Substitutions in a minibinder against sigma-70 region 2

The target was sigma-70 region 2 from Actinomycetes.

Target sequence: MADNEYTEYVTAALPWLRRTAYLLCGDVHSTDDVVQVAITRLYTNWRRAKAADNIDAYVRTILVRTFLNERRRP

Starting binder: SLKEEIKAKQKRVRELEKELKDNYGDSPLAEEVADLTFLLEDGADSDDEEELSVLIEAANRLLAKVIEAFKKNKKNQ

The two are predicted to dock like this:
Amino acid sequence: MADNEYTEYVTAALPWLRRTAYLLCGDVHSTDDVVQVAITRLYTNWRRAKAADNIDAYVRTILVRTFLNERRRP
Amino acid sequence: SLKEEIKAKQKRVRELEKELKDNYGDSPLAEEVADLTFLLEDGADSDDEEELSVLIEAANRLLAKVIEAFKKNKKNQ
Repeated sequence: MADNEYTEYVTAALPWLRRTAYLLCGDVHSTDDVVQVAITRLYTNWRRAKAADNIDAYVRTILVRTFLNERRRP
Repeated sequence: SLKEEIKAKQKRVRELEKELKDNYGDSPLAEEVADLTFLLEDGADSDDEEELSVLIEAANRLLAKVIEAFKKNKKNQ
């Protein structure tokens, strides 16, 4: 049940998630890596995401944090 | 300050979003500007200076891309 809701959301959101990640990353490979990590983190936090007043804004926050973590890597 | 700079970028991006839609309609560049508008709205009040810096960087890249597109169209008139 939760997996179906999550999958439906991500499937619909993938186009704008990729565009948004590309704005941050500037290249396709980094974009795909950031999106993959972000959707994994969304799955882990799905209950909290569903409860958010604006789920898209919650997910954009995850995306930005994911990008920042990737930049910090030694 | 970074908060003042992000607010200025928000204003500029909103203006360009309207101008792009007026001049080009719905286009890939207009979609990119709209996506940036959402990012800036979400992050504008952040206390995380690194977050503000990366949003400003993304804004600067996209604004430069838009400005070059307008130069190209002016030259073709």

All structures and binding outcomes here are computed predictions, with no experimental measurement behind them.

1. L39F and L62V altered the binder's second and third helices, respectively. Leu39 had packed against target Thr20, Leu23 and Leu24, and Leu62 against Leu23. In simulations, the mutant was predicted to bind far less favorably than the incumbent, the starting design. Phe39 added target Arg60 to its contacts, but binder Phe38 and Asp42 stopped packing there, and Val62 only grazed Leu23. The ring may have crowded its neighbors while valine fell short.

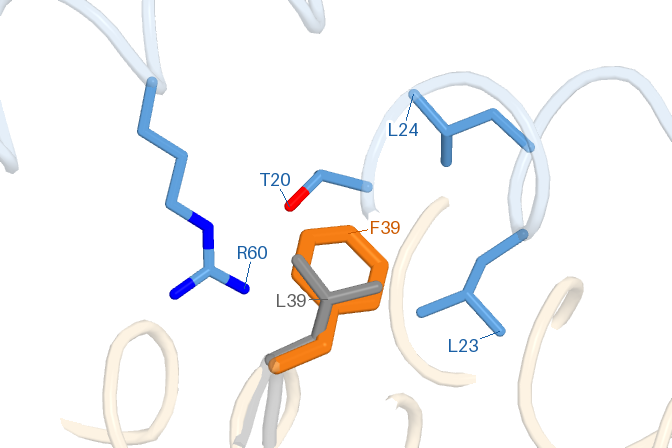
L39F near target Thr20, Leu23, Leu24 and Arg60, with the old side chain gray, the new one orange and target residues blue. Here and below, any dashes link polar atoms that lie close in one sampled model; only those that persist from model to model count as bonds in the text.

2. L36Y, L39Q and R61K came together. Leu36 had grazed target Leu23, Leu39 had covered the Thr20/Leu23/Leu24 patch, and Arg61, in helix 3, had hydrogen-bonded to the backbone of Leu23 and Leu24. The mutant likely ranked below the incumbent. The pose shifted: Tyr36 packed on Leu23, Gln39 turned to target Trp16 and Arg60, and Lys61 bonded only to Leu24. Polar glutamine probably suited the largely nonpolar patch poorly, and lysine cannot reproduce arginine's spread of hydrogen-bond donors.

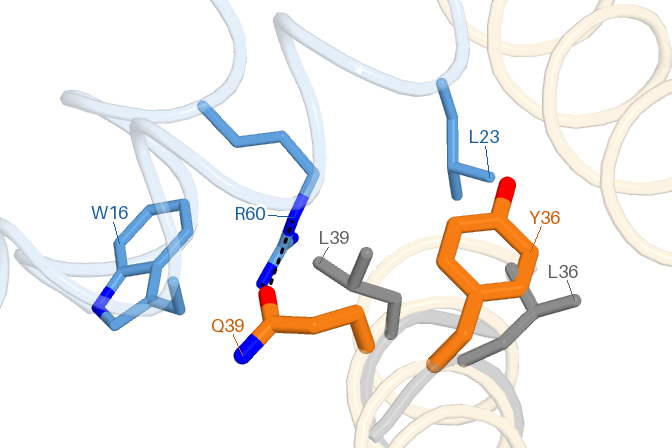
L39Q and L36Y with target Trp16, Leu23 and Arg60.

3. F38W and R61M replaced a ring lying against target Arg60 and the arginine bonded to the target backbone. Predicted binding appeared greatly diminished. No reliable pose emerged. Methionine cannot donate those hydrogen bonds, though tryptophan's bulk might also have interfered.

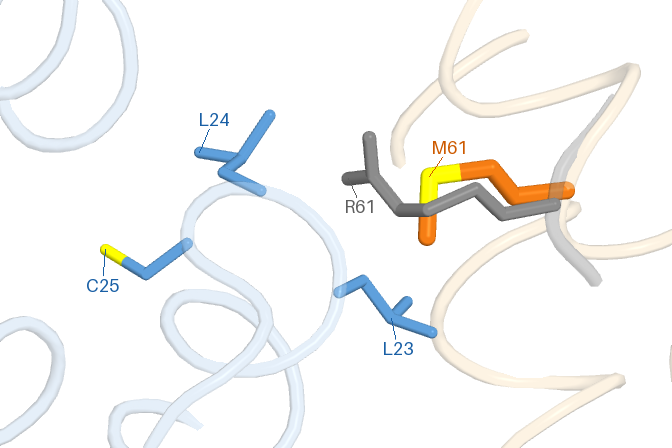
R61M overlaid on the earlier pose, beside target Leu23, Leu24 and Cys25.

4. L39V, D42V and E57Q changed Leu39 and two acids. Asp42 had packed on target Ala57 and Arg60, forming a salt bridge with the latter, while Glu57 had paired with target Arg71. The mutant was computed to bind less favorably than the incumbent. The binder shifted, leaving Val39 on target Val64, Val42 brushing Thr61 and Gln57 without a steady partner. A new bridge from binder Asp48 to target Arg72 apparently did not compensate.

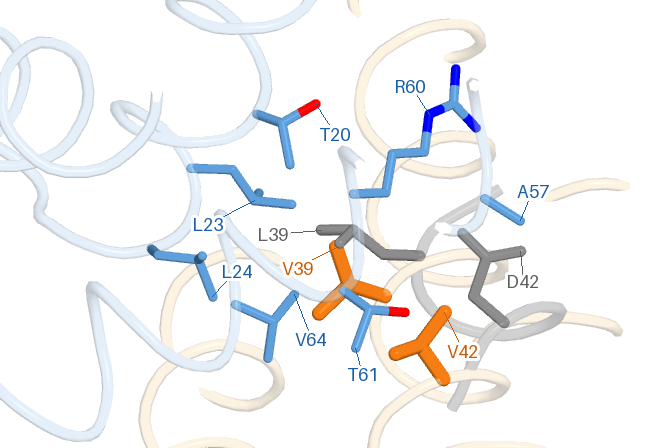
L39V and D42V with target Thr20, Leu23, Leu24, Ala57, Arg60, Thr61 and Val64.

5. D35A and E57K replaced acids that had formed salt bridges with target Arg19 and Arg71, respectively. The mutant was predicted to rank far below the incumbent. Its placement on the target was uncertain. Alanine removed one negative charge and lysine reversed another, plausibly a poor match for this arginine-rich surface.

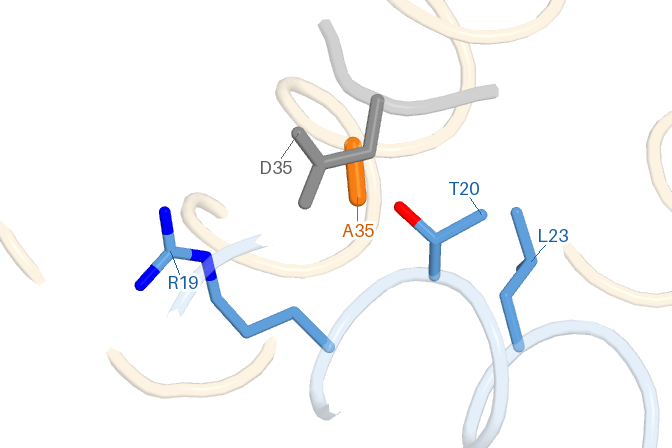
D35A near target Arg19, Thr20 and Leu23.

6. L39I changed the branching of the leucine on the nonpolar patch, and D48R replaced a loop residue that had skimmed target Leu68. Computed binding appeared much weaker. The complex had no dependable model. Isoleucine may have fitted poorly, or the added positive charge may have been repelled by the target's arginines.

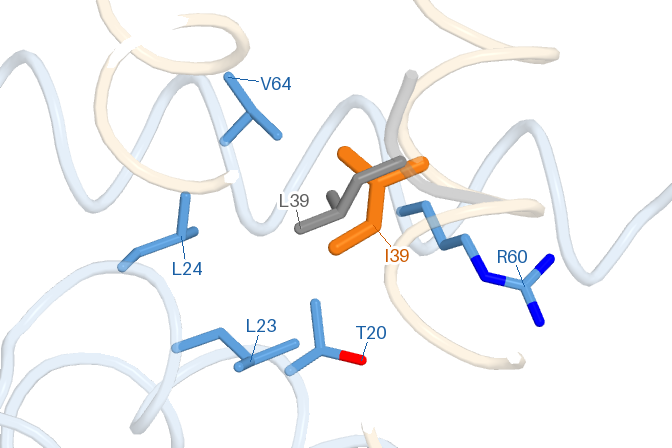
L39I near target Thr20, Leu23, Leu24, Arg60 and Val64.

7. E57Q and R61W altered the binder's links to target Arg71 and to the Leu23/Leu24 backbone. Simulations predicted that the mutant would bind far less favorably than the incumbent. It could not be positioned with confidence. Glutamine lacks the charge for a salt bridge, and a rigid indole probably could not replace arginine's hydrogen bonds.

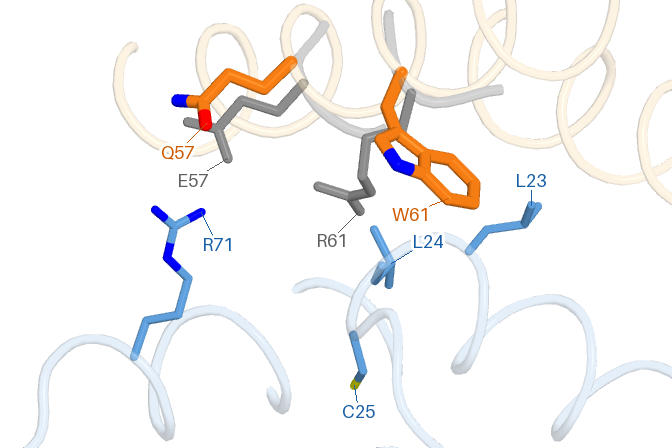
R61W and E57Q overlaid on the earlier pose, with target Leu23, Leu24, Cys25 and Arg71.

8. E31Q neutralized a residue that had grazed target Arg19, and D42E lengthened the acid paired with target Arg60. The mutant likely ranked below the incumbent. Gln31 packed on Arg19, but Glu42 lost the salt bridge and only brushed Ala57 and Arg60, while binder Leu39 traded target Leu23 for Arg60. Side-chain length, as well as charge, seemed to matter at position 42.

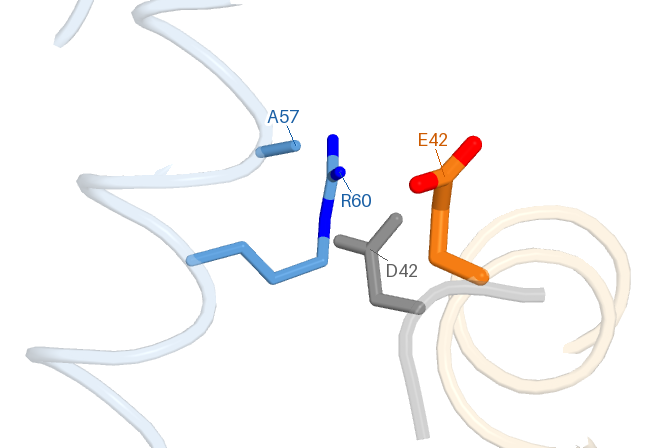
D42E beside target Ala57 and Arg60.

9. D42E, E50Q and E57R changed the partners of target Arg60, Arg72 and Arg71, respectively. Glu50, in helix 3, had also packed on target Leu68. Predicted binding appeared sharply diminished. No trustworthy pose was found. Lengthening one acid, neutralizing another and reversing a third could have disrupted all three bridges.

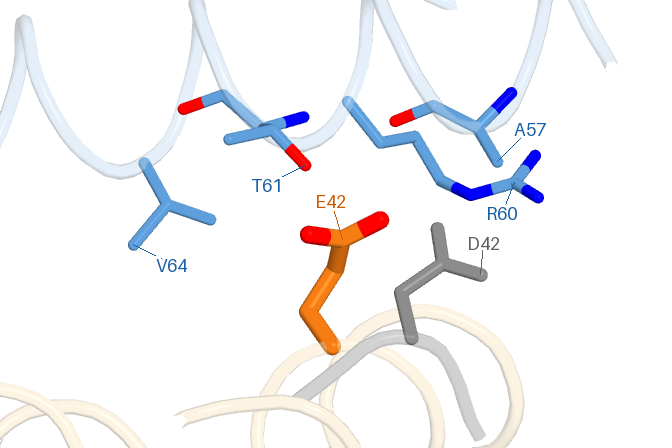
D42E overlaid on the earlier pose, near target Ala57, Arg60, Thr61 and Val64.

10. E41D in helix 2 and F70L in helix 3 shrank residues that had made no steady target contact. The mutant was predicted to bind more favorably than the incumbent and replaced it. Neither new residue engaged the target, so the contacts did not explain the gain.

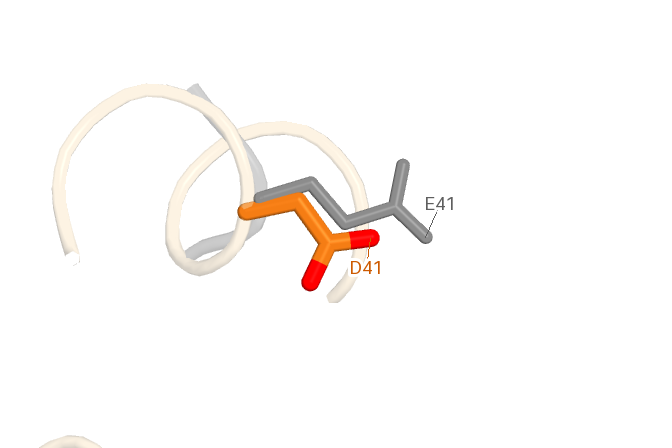
E41D, with no target residue close enough to draw.

11. T37I replaced a helix 2 residue with no lasting target contact, and L55I a helix 3 residue that had grazed target Leu24. The mutant likely ranked above the incumbent, and both substitutions were kept. Neither isoleucine held a target contact. However, binder Glu51 gained a salt bridge to target Arg65 and binder Ala58 packed on Leu23, while Leu39 released Leu24. The benefit may have come indirectly, through how the helices settled.

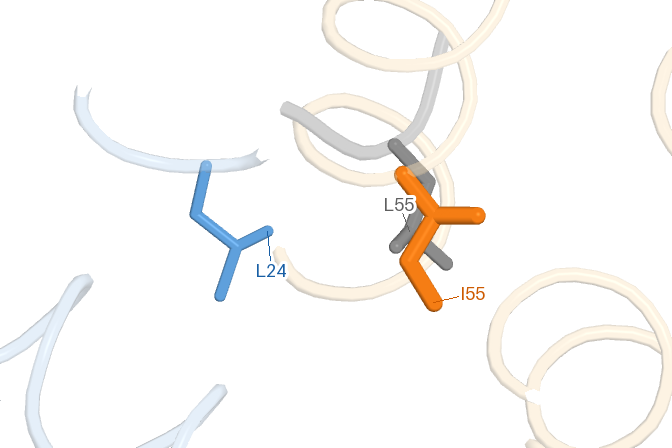
L55I near target Leu24.

12. Q10E in helix 1 and A44L in helix 2 changed positions without steady target partners. Predicted binding appeared essentially unaffected, and the incumbent stayed. Both new side chains also remained out of contact, consistent with the neutral result.

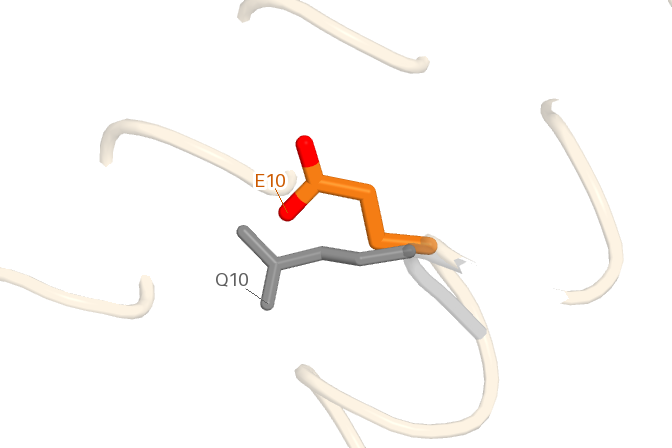
Q10E, with no target residue within drawing range.

13. L36M, F38N and D45K all lay in helix 2. Leu36 had grazed target Leu23, Phe38 had rested on Arg60, and Asp45 had lacked a steady partner. In simulations, the mutant was predicted to bind more favorably, and it became the incumbent. Met36 packed on Leu23 as binder Ala58 lost that contact, Asn38 still lay against Arg60, and Lys45 stayed free. Flexible methionine may have reached the leucine more easily, although no substitution was tested alone.

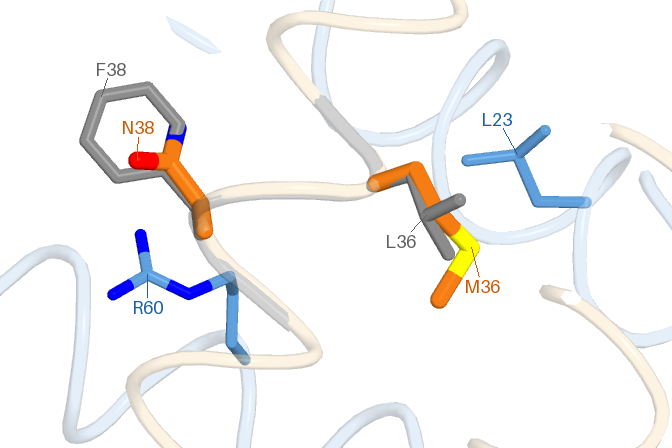
F38N and L36M with target Leu23 and Arg60.

14. K72N and K74E replaced lysines near the binder's C-terminus, neither in steady contact with the target. The mutant likely ranked alongside the incumbent, which was retained. The replacements found no partners either, suggesting that extra negative charge offered little here.

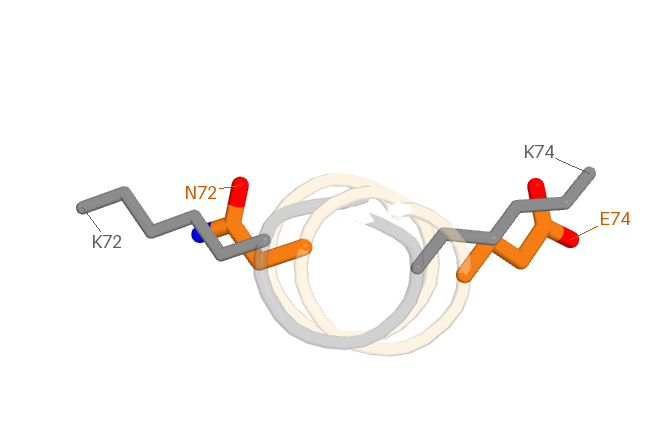
K72N and K74E, with no target residue near enough to show.

15. E51D and V54N altered helix 3. Glu51 had packed on target Val64 and paired with Arg65, while Val54 had rested on Phe67 and Leu68. Computed binding appeared greatly diminished, so the incumbent stood. Asp51 moved to target Leu68 and Arg72, Asn54 lay against Phe67 and Arg71, and binder Asp42 lost its bridge to Arg60. A shorter acid and a polar amide on nonpolar residues may have unsettled the wider interface.

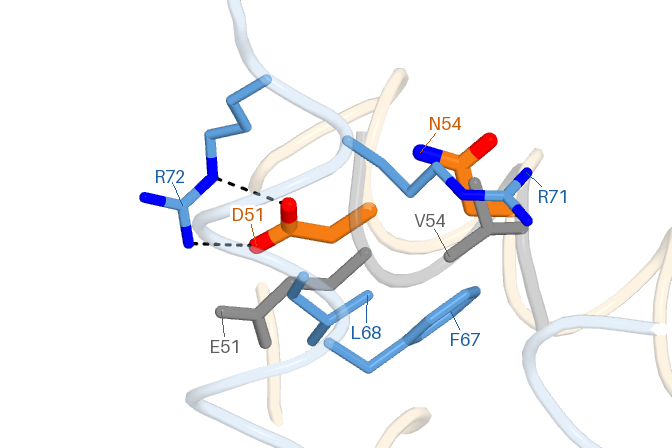
V54N and E51D with target Phe67, Leu68, Arg71 and Arg72.

16. N23K in helix 1 and N73G in helix 3 replaced asparagines with no steady target contact. The mutant was computed to bind about as favorably as the incumbent and was not adopted. Neither replacement engaged the target, which probably explained the indifference.

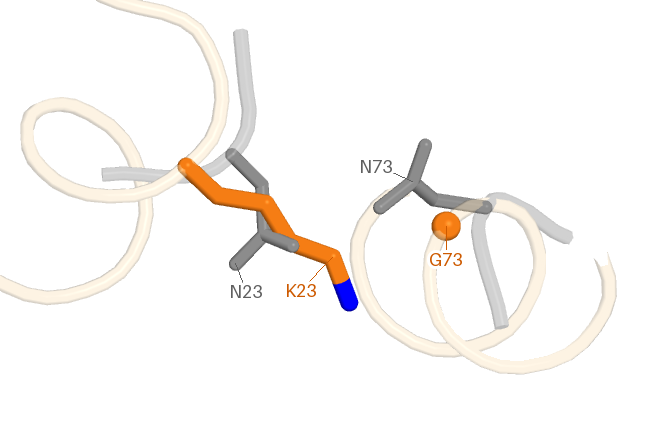
N23K and N73G, with no target residue close enough to draw.

The best design was mutant 13, carrying L36M, T37I, F38N, E41D, D45K, L55I and F70L. It was predicted to bind far better than the start, with a confidently modelled interface.

Final binder: SLKEEIKAKQKRVRELEKELKDNYGDSPLAEEVADMINLLDDGAKSDDEEELSVIIEAANRLLAKVIEALKKNKKNQ

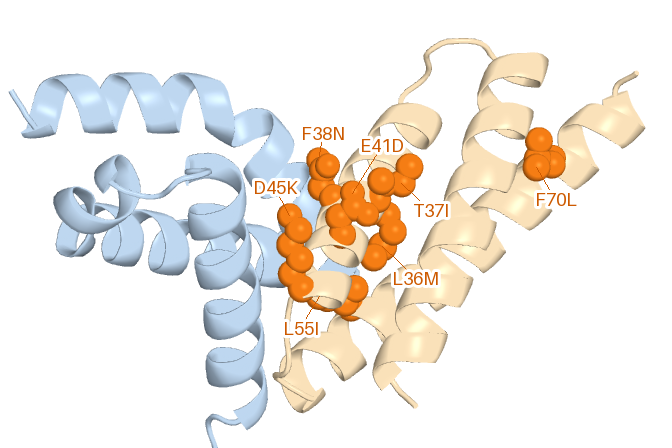
The final complex, with the target pale blue, the binder pale orange and side chains differing from the start as orange spheres.

The predictions favored nonpolar packing flanked by acids. On the binder, Met36, Leu39 and Leu62 covered target Leu23, Ala58 met Leu24, and Val54 lay on Phe67 and Leu68. Binder Asp35, Asp42, Glu50, Glu51 and Glu57 paired with target Arg19, Arg60, Arg72, Arg65 and Arg71, respectively, while binder Arg61 hydrogen-bonded to the Leu23/Leu24 backbone. Position 38 did not require a ring.

The predictions disfavored mutants that neutralized, reversed or resized those acids, replaced Leu39 or Arg61, shortened Leu62 or made Val54 polar. Because substitutions always came in groups, each single-position preference remains an inference. The predicted gains came from preserving these anchors while varying residues at the edge of the interface or outside it.